The target was a bacterial acyl-CoA thioesterase.

Target sequence: MIQNTLPIRVRYADTDKMGVSYYANYFKWFEAGRTEMLRDTGLPYAEIEKEGVALPVTEAHCKYRKPARYDELIRVISRLKEFPRASLRIDYEVFNETGELIAEGYTMHAFINAAGKPVKPPHIFLETLRRFFSDTSRG

Starting nanobody (VHH) sequence: QLQLVESGGGLVQAGGSMRLSCAASGSIAGYVMGWHRQAPGKQRELVAAIGERLIMEDDSVKGRFTISRDNTKNTVYLQMNSLKVEDTAVYYCARSNTNPTNNNNYWGQGTQVTVSS

Predicted structure:
């Protein structure tokens, strides 16, 4: 299992006139979290794209528990729990400054080529992640 | 050439605790550091890894082992709690190369951990 913690400041542009973040901003925060998680494993998203492969989101889910307010410092925890096969699943938890869970969810990703066809994960993607999983967990 | 020296291994009773240390001869800042183990007759397996924001834990040690780092001392730690006989192994510290296509991990010589029932 791989975990990354990304601190994010809730900005005015993220909030309504009551200072509460729109529900859709959580998916932008999820995207920031998974992008930095992949970077920290040594595989920034740009390197995957050089292989001619994209990772579109095919499913996204967020359960909202508490509001995120303007100028709060939230923590987005992104987790890769299983070695990827035909698809990639990333799980998220969002905590506020007081350590309360304010949201949780997941994203599912496909691997596609430039023609929009499903492909297996590129070799560099699998080799980069292999060092973080035991041979047994990779199957 | 980077050198990694593990210490803190030894004999401990099941249910006990132990802290391993890995001192590096050079900077660890910006690198992913890891602890691996090799039990008798088994392959070496990754136990835990730590980056600047990244933590990885193998499922077999989740909730029992905690990896940490001190970049100012160029040292990585493994706090091992609730030890089981199955945790008996040689524990190796490693620094991963930033180039994922080169298998150029730097390794320590290892420290023996023995958990008795």
């Amino acid at each position: 299992m791989i975990q990354n913690t990304l601190p994010i400041r809730v900005r005015y542009a993220d909030t309504d006139k009551m200072g509460v973040s729109y529900y859709a901003n959580y998916f932008k925060w999820f995207e920031a979290g998974r992008t930095e998680m992949l970077r920290d494993t040594g595989l920034p998203y740009a390197e995957i794209e050089k292989e001619g492969v994209a990772l579109p989101v095919t499913e996204a889910h967020c359960k909202y528990r508490k509001p995120a307010r303007y100028d709060e410092l939230i923590r987005v925890i992104s987790r890769l729990k299983e070695f990827p096969r035909a698809s990639l699943r990333i799980d998220y938890e969002v905590f506020n400054e007081t350590g309360e869970l304010i949201a949780e969810g997941y994203t599912m990703h496909a691997f596609i080529n430039a023609a929009g066809k499903p492909v297996k994960p590129p070799h560099i993607f699998l080799e980069t992640l292999r060092r973080f999983f035991s041979d047994t967990s990779r199957g | 050439q980077l050198q990694l020296v593990e210490s803190g291994g030894g004999l401990v009773q099941a249910g006990g605790s132990m802290r391993l240390s890995c001192a590096a001869s050079g900077s660890i800042a910006g690198y992913v550091m890891g602890w691996h183990r090799q039990a008798p007759g088994k392959q070496r397996e990754l136990v835990a890894a730590i980056g600047e924001r990244l933590i990885m834990e193998d499922d077999s040690v989740k909730g029992r082992f905690t990896i940490s780092r001190d970049n100012t001392k160029n040292t990585v730690y493994l706090q091992m709690n609730s030890l089981k006989v199955e945790d008996t192994a040689v524990y190796y510290c490693a620094r991963s190369n930033t180039n994922p296509t080169n298998n150029n991990n730097y390794w320590g010589q290892g420290t023996q951990v023995t958990v008795s029932s």

All structures and binding effects described here were predicted by computation, and none was measured in a laboratory.

## Design 1: p.Arg53Thr

The change modeled was p.Arg53Thr, in the binder's CDR2, and it appeared to impair binding relative to the parent, here the starting nanobody. Arg53 had formed salt bridges with target Glu36 and Asp40, rested against Glu36, and shared a backbone hydrogen bond with target Thr5. The variant had no reliable bound structure, plausibly because short, neutral threonine could not replace those salt bridges.

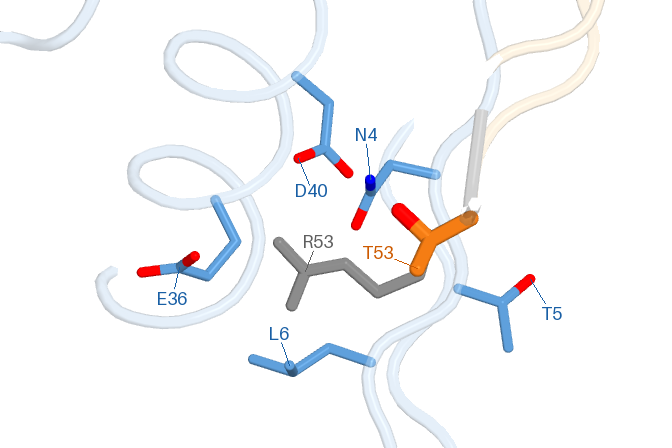
The p.Arg53Thr variant on the parent's pose, with the old side chain gray, the new one orange, and target residues including Thr5, Glu36 and Asp40 blue. In every panel, a dashed line is a polar contact in that particular model; a bond that most other predictions lack is treated as absent in the text.

## Design 2: p.Arg53Gly

The p.Arg53Gly change was expected to weaken the complex. No dependable binding geometry emerged. Glycine could in principle keep the backbone bond to target Thr5, but it offered nothing to the two acidic residues, and its flexibility may have loosened CDR2.

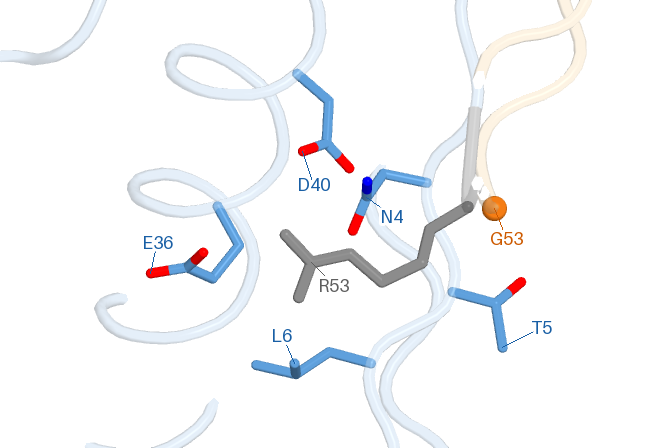
The p.Arg53Gly variant laid onto the parent's pose, near target Thr5, Glu36 and Asp40.

## Design 3: p.Ile55Ser

The p.Ile55Ser mutant, altered in CDR2, looked like a step backward in the predictions. Ile55 had made a main-chain hydrogen bond with target Gln3, whereas the variant could not be placed with certainty. That bond needs no particular side chain, so the effect may have been indirect: β-branched isoleucine favors an extended backbone more than serine does.

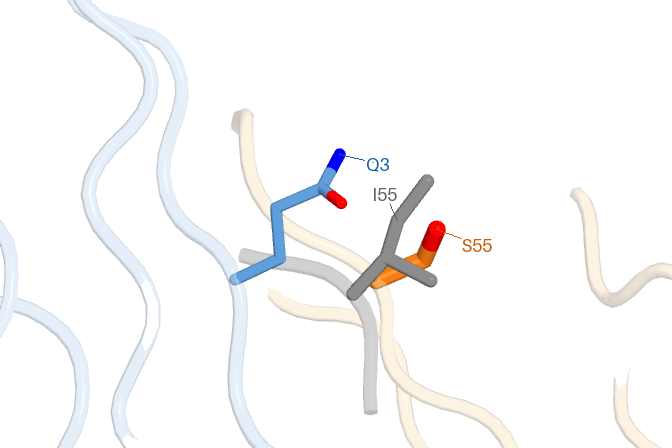
The p.Ile55Ser variant superimposed on the parent's pose, beside target Gln3.

## Design 4: p.Arg53Lys

Predicted binding by the p.Arg53Lys variant trailed that of the parent. Although the positive charge remained, the bound arrangement became uncertain. Charge alone therefore seemed insufficient, and arginine's longer reach and broad guanidinium group may have been needed to engage target Glu36 and Asp40 together.

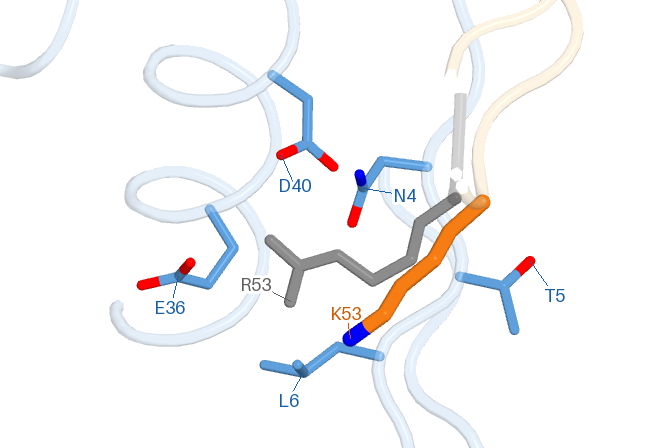
The p.Arg53Lys variant on the parent's pose, with target Thr5, Glu36 and Asp40.

## Design 5: p.Met56Gln

The p.Met56Gln change in CDR2 compromised predicted affinity. Met56 had lain against target Phe132, and the variant yielded no trustworthy complex. Glutamine is close to methionine in size, which suggested that its polar amide was a poor partner for the aromatic ring.

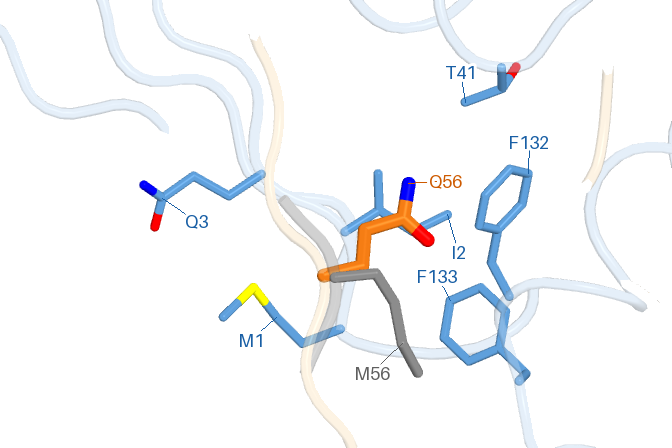
The p.Met56Gln variant laid onto the parent's pose, near target Ile2, Phe132 and Phe133.

## Design 6: p.Thr101Tyr

In the calculations, p.Thr101Tyr in CDR3 was predicted to weaken binding. Thr101 had made no consistent contact with the target, and the variant's placement was unresolved. The contacts thus did not explain the loss.

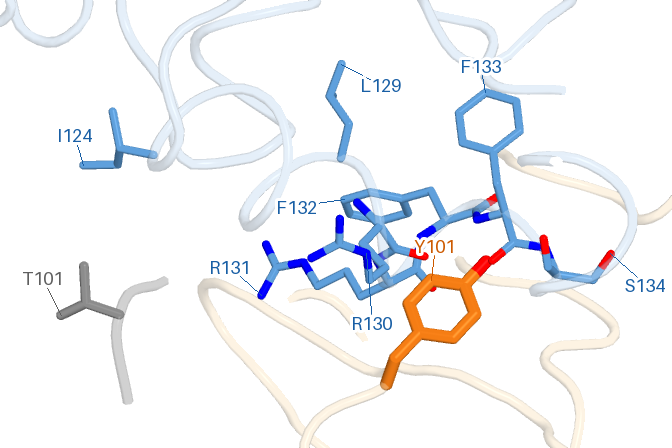
The p.Thr101Tyr variant on the parent's pose, near target Ile124, Arg131 and Phe132.

## Design 7: p.Ile55Glu

When p.Ile55Glu was modeled, it appeared to impair binding. The parent's backbone pairing with target Gln3 gave way to an ill-defined complex. Glutamate, like serine, is polar and lacks a β-branch, so both results were consistent with isoleucine helping to hold this stretch in a strand-like shape.

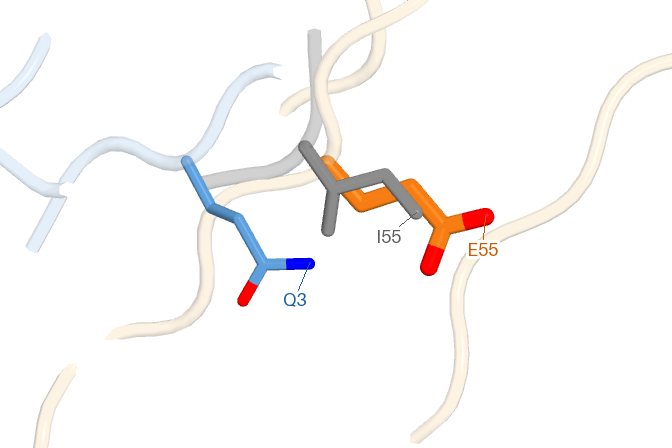
The p.Ile55Glu variant superimposed on the parent's pose, beside target Gln3.

## Design 8: p.Leu54Tyr

The p.Leu54Tyr change in CDR2 was expected to weaken the complex. Leu54 had nestled against target Ile2 and Asp40, but no convincing fit was found with tyrosine. Its long, rigid ring may have been hard to accommodate between two binder residues whose backbones were bonded to the target.

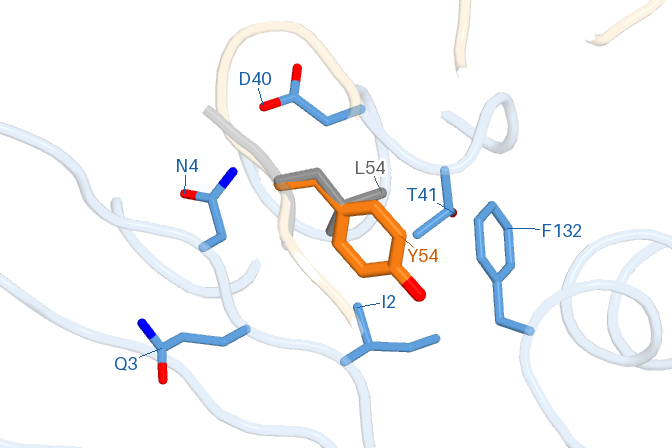
The p.Leu54Tyr variant on the parent's pose, near target Ile2, Asp40 and Thr41.

## Design 9: p.Met56Val

The p.Met56Val mutant looked like an improvement in predicted binding. Where methionine had touched only target Phe132, valine reached both Ile2 and Phe132, and binder Pro100 gained a contact with target Gly42. A compact, hydrophobic, β-branched residue probably suited both the nonpolar surface and the extended backbone. This design became the parent.

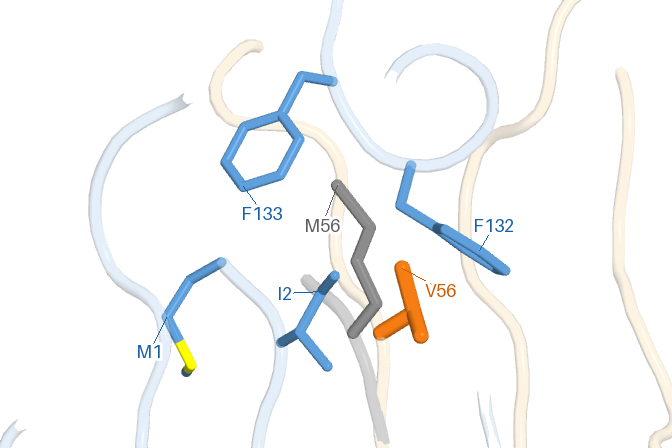
The p.Met56Val change, with target Met1, Ile2, Phe132 and Phe133.

## Design 10: p.Leu54Met

Computed binding by the p.Leu54Met variant fell behind that of the new parent. Leucine had contacted target Ile2 and Asp40, while methionine's contacts could not be assigned reliably. Hydrophobic character was preserved, so the cost may have come from greater flexibility, at least in this parent.

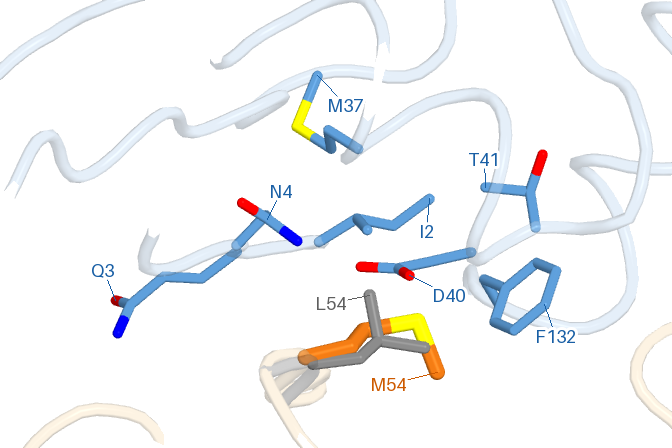
The p.Leu54Met change, with target residues including Ile2, Asp40 and Thr41.

## Design 11: p.Asn105Asp

The p.Asn105Asp change in CDR3 severely compromised predicted affinity. Asn105 had no persistent contact with the target, and the variant lacked a credible bound structure, so the contacts gave no explanation. One possibility was that the new negative charge disturbed the loop's own conformation.

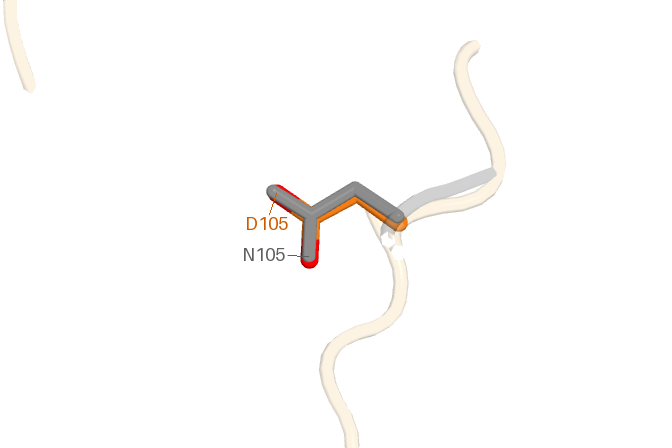
The p.Asn105Asp variant on the parent's pose, with no target residue close enough to be drawn.

## Design 12: p.Val56Phe

The calculations predicted that p.Val56Phe would greatly weaken binding. Valine had fitted against target Ile2 and Phe132, and with phenylalanine the binder had no well-defined position. The ring was probably too bulky. Taken with methionine and glutamine, it suggested that position 56 preferred a side chain both small and nonpolar.

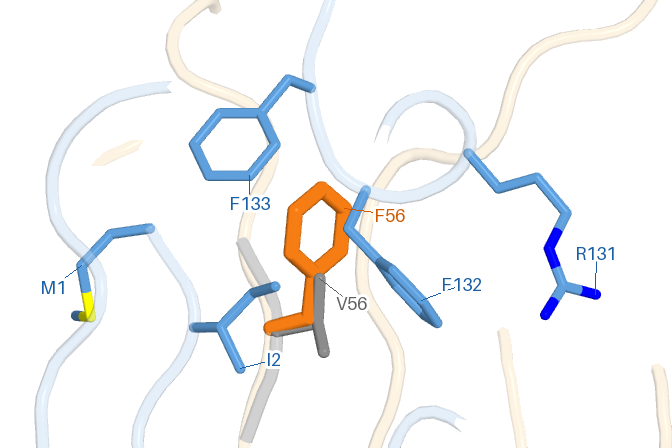
The p.Val56Phe variant laid onto the parent's pose, near target Ile2, Phe132 and Phe133.

## Design 13: p.Ser96Ile

The change modeled here was p.Ser96Ile in CDR3, and it appeared to enhance binding greatly. Serine had made no lasting contact, whereas isoleucine lay against target Phe132. Binder Ala49 also met that ring, binder Asn97 gained a backbone hydrogen bond to target Arg131, and binder Thr98 reached target Thr41. The contact between binder Pro100 and target Gly42 was lost.

Replacing a small hydroxyl side chain with a larger hydrocarbon probably helped enclose Phe132 and settle CDR3 against the target. This design, carrying p.Met56Val/p.Ser96Ile, became the parent.

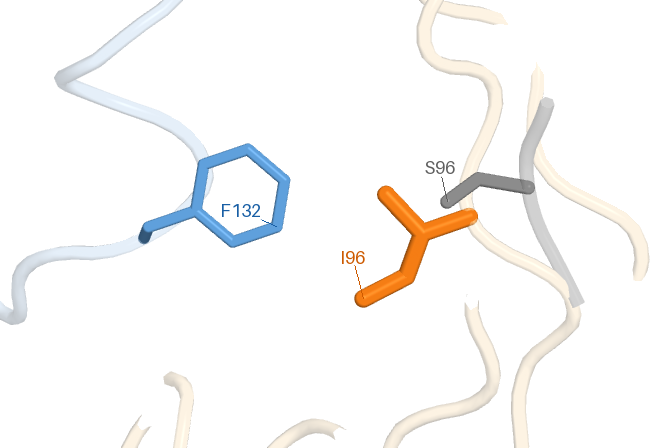
The p.Ser96Ile change beside target Phe132, with the old binder laid onto the new pose.

## Design 14: p.Thr98Leu

The p.Thr98Leu change in CDR3 was expected to leave the strength of the complex about the same. Leucine kept threonine's contact with target Thr41, extended to Gly42 and Phe132, and formed a backbone hydrogen bond to Arg131. However, binder Asn99 lost its own backbone bond to that arginine. Gains and losses may have offset each other, and the parent was retained.

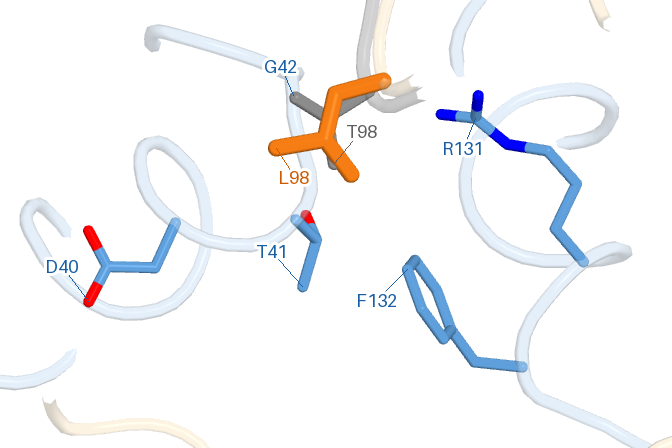
The p.Thr98Leu change, with target Thr41, Gly42, Arg131 and Phe132.

## Design 15: p.Leu54Ser

The p.Leu54Ser mutant looked like a large step backward in predicted binding. In this parent, Leu54 had rested on target Asp40 and Thr41. Serine instead touched and hydrogen-bonded to target Asn4 and Asp40, adding a backbone bond to Asp40.

Its neighbors rearranged as well. Binder Glu52 and Arg53 gained backbone hydrogen bonds to target Asp40, and Arg53 met target Pro7, but the arginine lost its packing against target Glu36 and its salt bridges to Glu36 and Asp40. The new hydrogen bonds apparently could not repay the loss of those charge pairs and of leucine's nonpolar bulk.

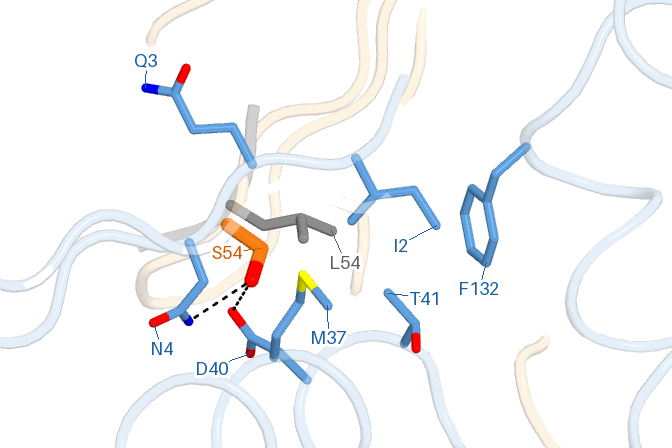
The p.Leu54Ser change, with target residues including Asn4, Asp40 and Thr41.

## Design 16: p.Leu54Met

Predicted binding by the p.Leu54Met variant, now made with Ile96 present, resembled that of the parent. Methionine kept leucine's contacts with target Asp40 and Thr41 and added Ile2 and Phe132, while binder Ala49 lost touch with Phe132. The same change had been unfavorable in design 10, so a better-anchored interface may have tolerated it more readily. Leucine was kept.

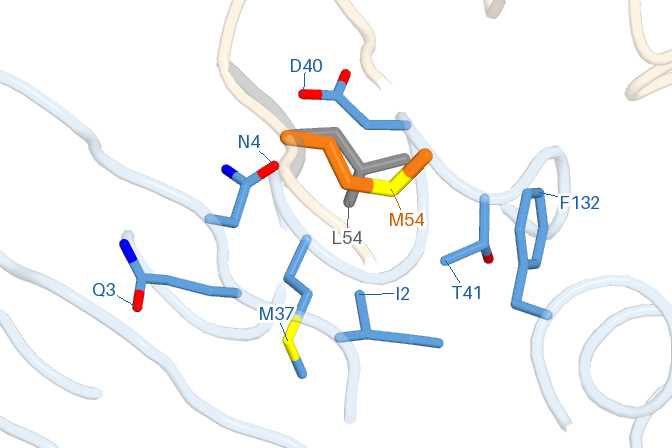
The p.Leu54Met change, with target Ile2, Asp40, Thr41 and Phe132.

## Design 17: p.Thr101His

The p.Thr101His change boosted predicted affinity. Threonine had only grazed target Arg131, whereas histidine formed a hydrogen bond with target Glu47, and binder Pro100 also came to rest on that glutamate. The imidazole ring probably supplied a donor with suitable reach for the carboxylate. Tyrosine had fared poorly here, but it is larger and was tried in an earlier parent, so the comparison was indirect. The histidine design became the parent.

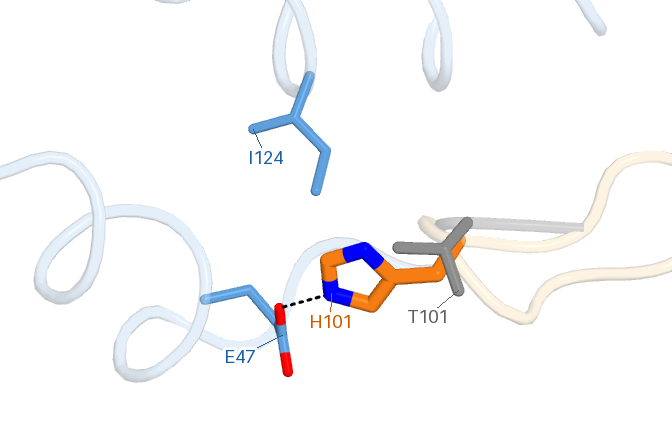
The p.Thr101His change, with target Glu47 and Ile124.

## Design 18: p.Asn99Asp

In the calculations, p.Asn99Asp in CDR3 was predicted to leave binding essentially unchanged. Both residues made a backbone hydrogen bond to target Arg131, and aspartate formed no salt bridge with it. A nearby opposite charge apparently brought little benefit without such a pairing, and the change was not carried forward.

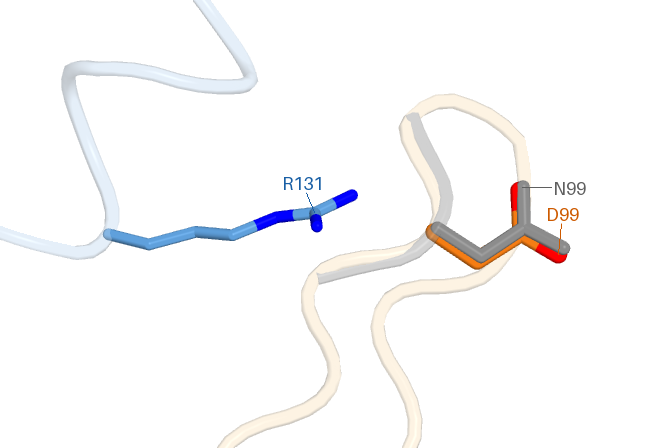
The p.Asn99Asp change beside target Arg131.

## What the predictions favored

The best design overall was p.Met56Val/p.Ser96Ile/p.Thr101His, which had a confidently modeled interface and was predicted to bind far better than the starting nanobody.

Final sequence: QLQLVESGGGLVQAGGSMRLSCAASGSIAGYVMGWHRQAPGKQRELVAAIGERLIVEDDSVKGRFTISRDNTKNTVYLQMNSLKVEDTAVYYCARINTNPHNNNNYWGQGTQVTVSS

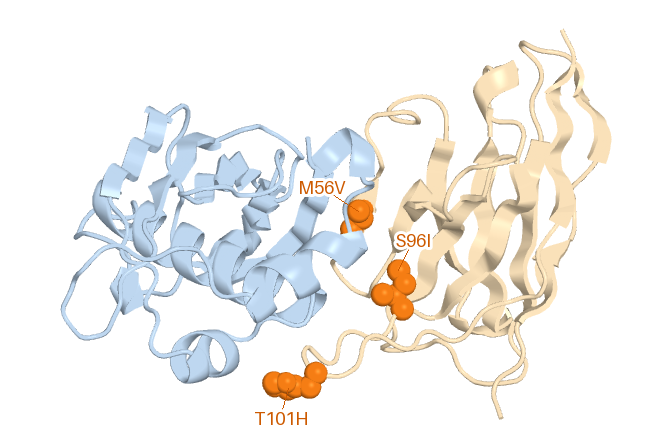
The whole final complex, with the target pale blue, the binder pale orange, and the side chains that differ from the start as orange spheres.

The predictions favored an extended CDR2 in which binder Arg53, Ile55 and Glu57 paired backbone to backbone with target Thr5, Gln3 and Met1. Position 53 was best served by arginine, which bridged target Glu36 and Asp40. Position 54 favored leucine, with methionine tolerated only once Ile96 was present, and position 55 favored isoleucine over the polar residues tried.

They also favored a nonpolar enclosure for target Phe132, formed by binder Val32, Leu46, Ala49, Val56 and Ile96, with branched aliphatic side chains preferred at 56 and 96. Around this core, binder His101 hydrogen-bonded to target Glu47, binder Asn97 and Asn99 made backbone bonds to target Arg131, and binder Asp58 bonded to target Ser134 and Ser137.

The changes to avoid, according to the predictions, were replacement of Arg53 even by lysine, aromatic or polar residues at 54 and 56, polar residues at 55, aspartate at 105 and, at least in the starting nanobody, tyrosine at 101. Added contacts did not by themselves improve a design, and they fared worst when they came at the expense of the Arg53 salt bridges.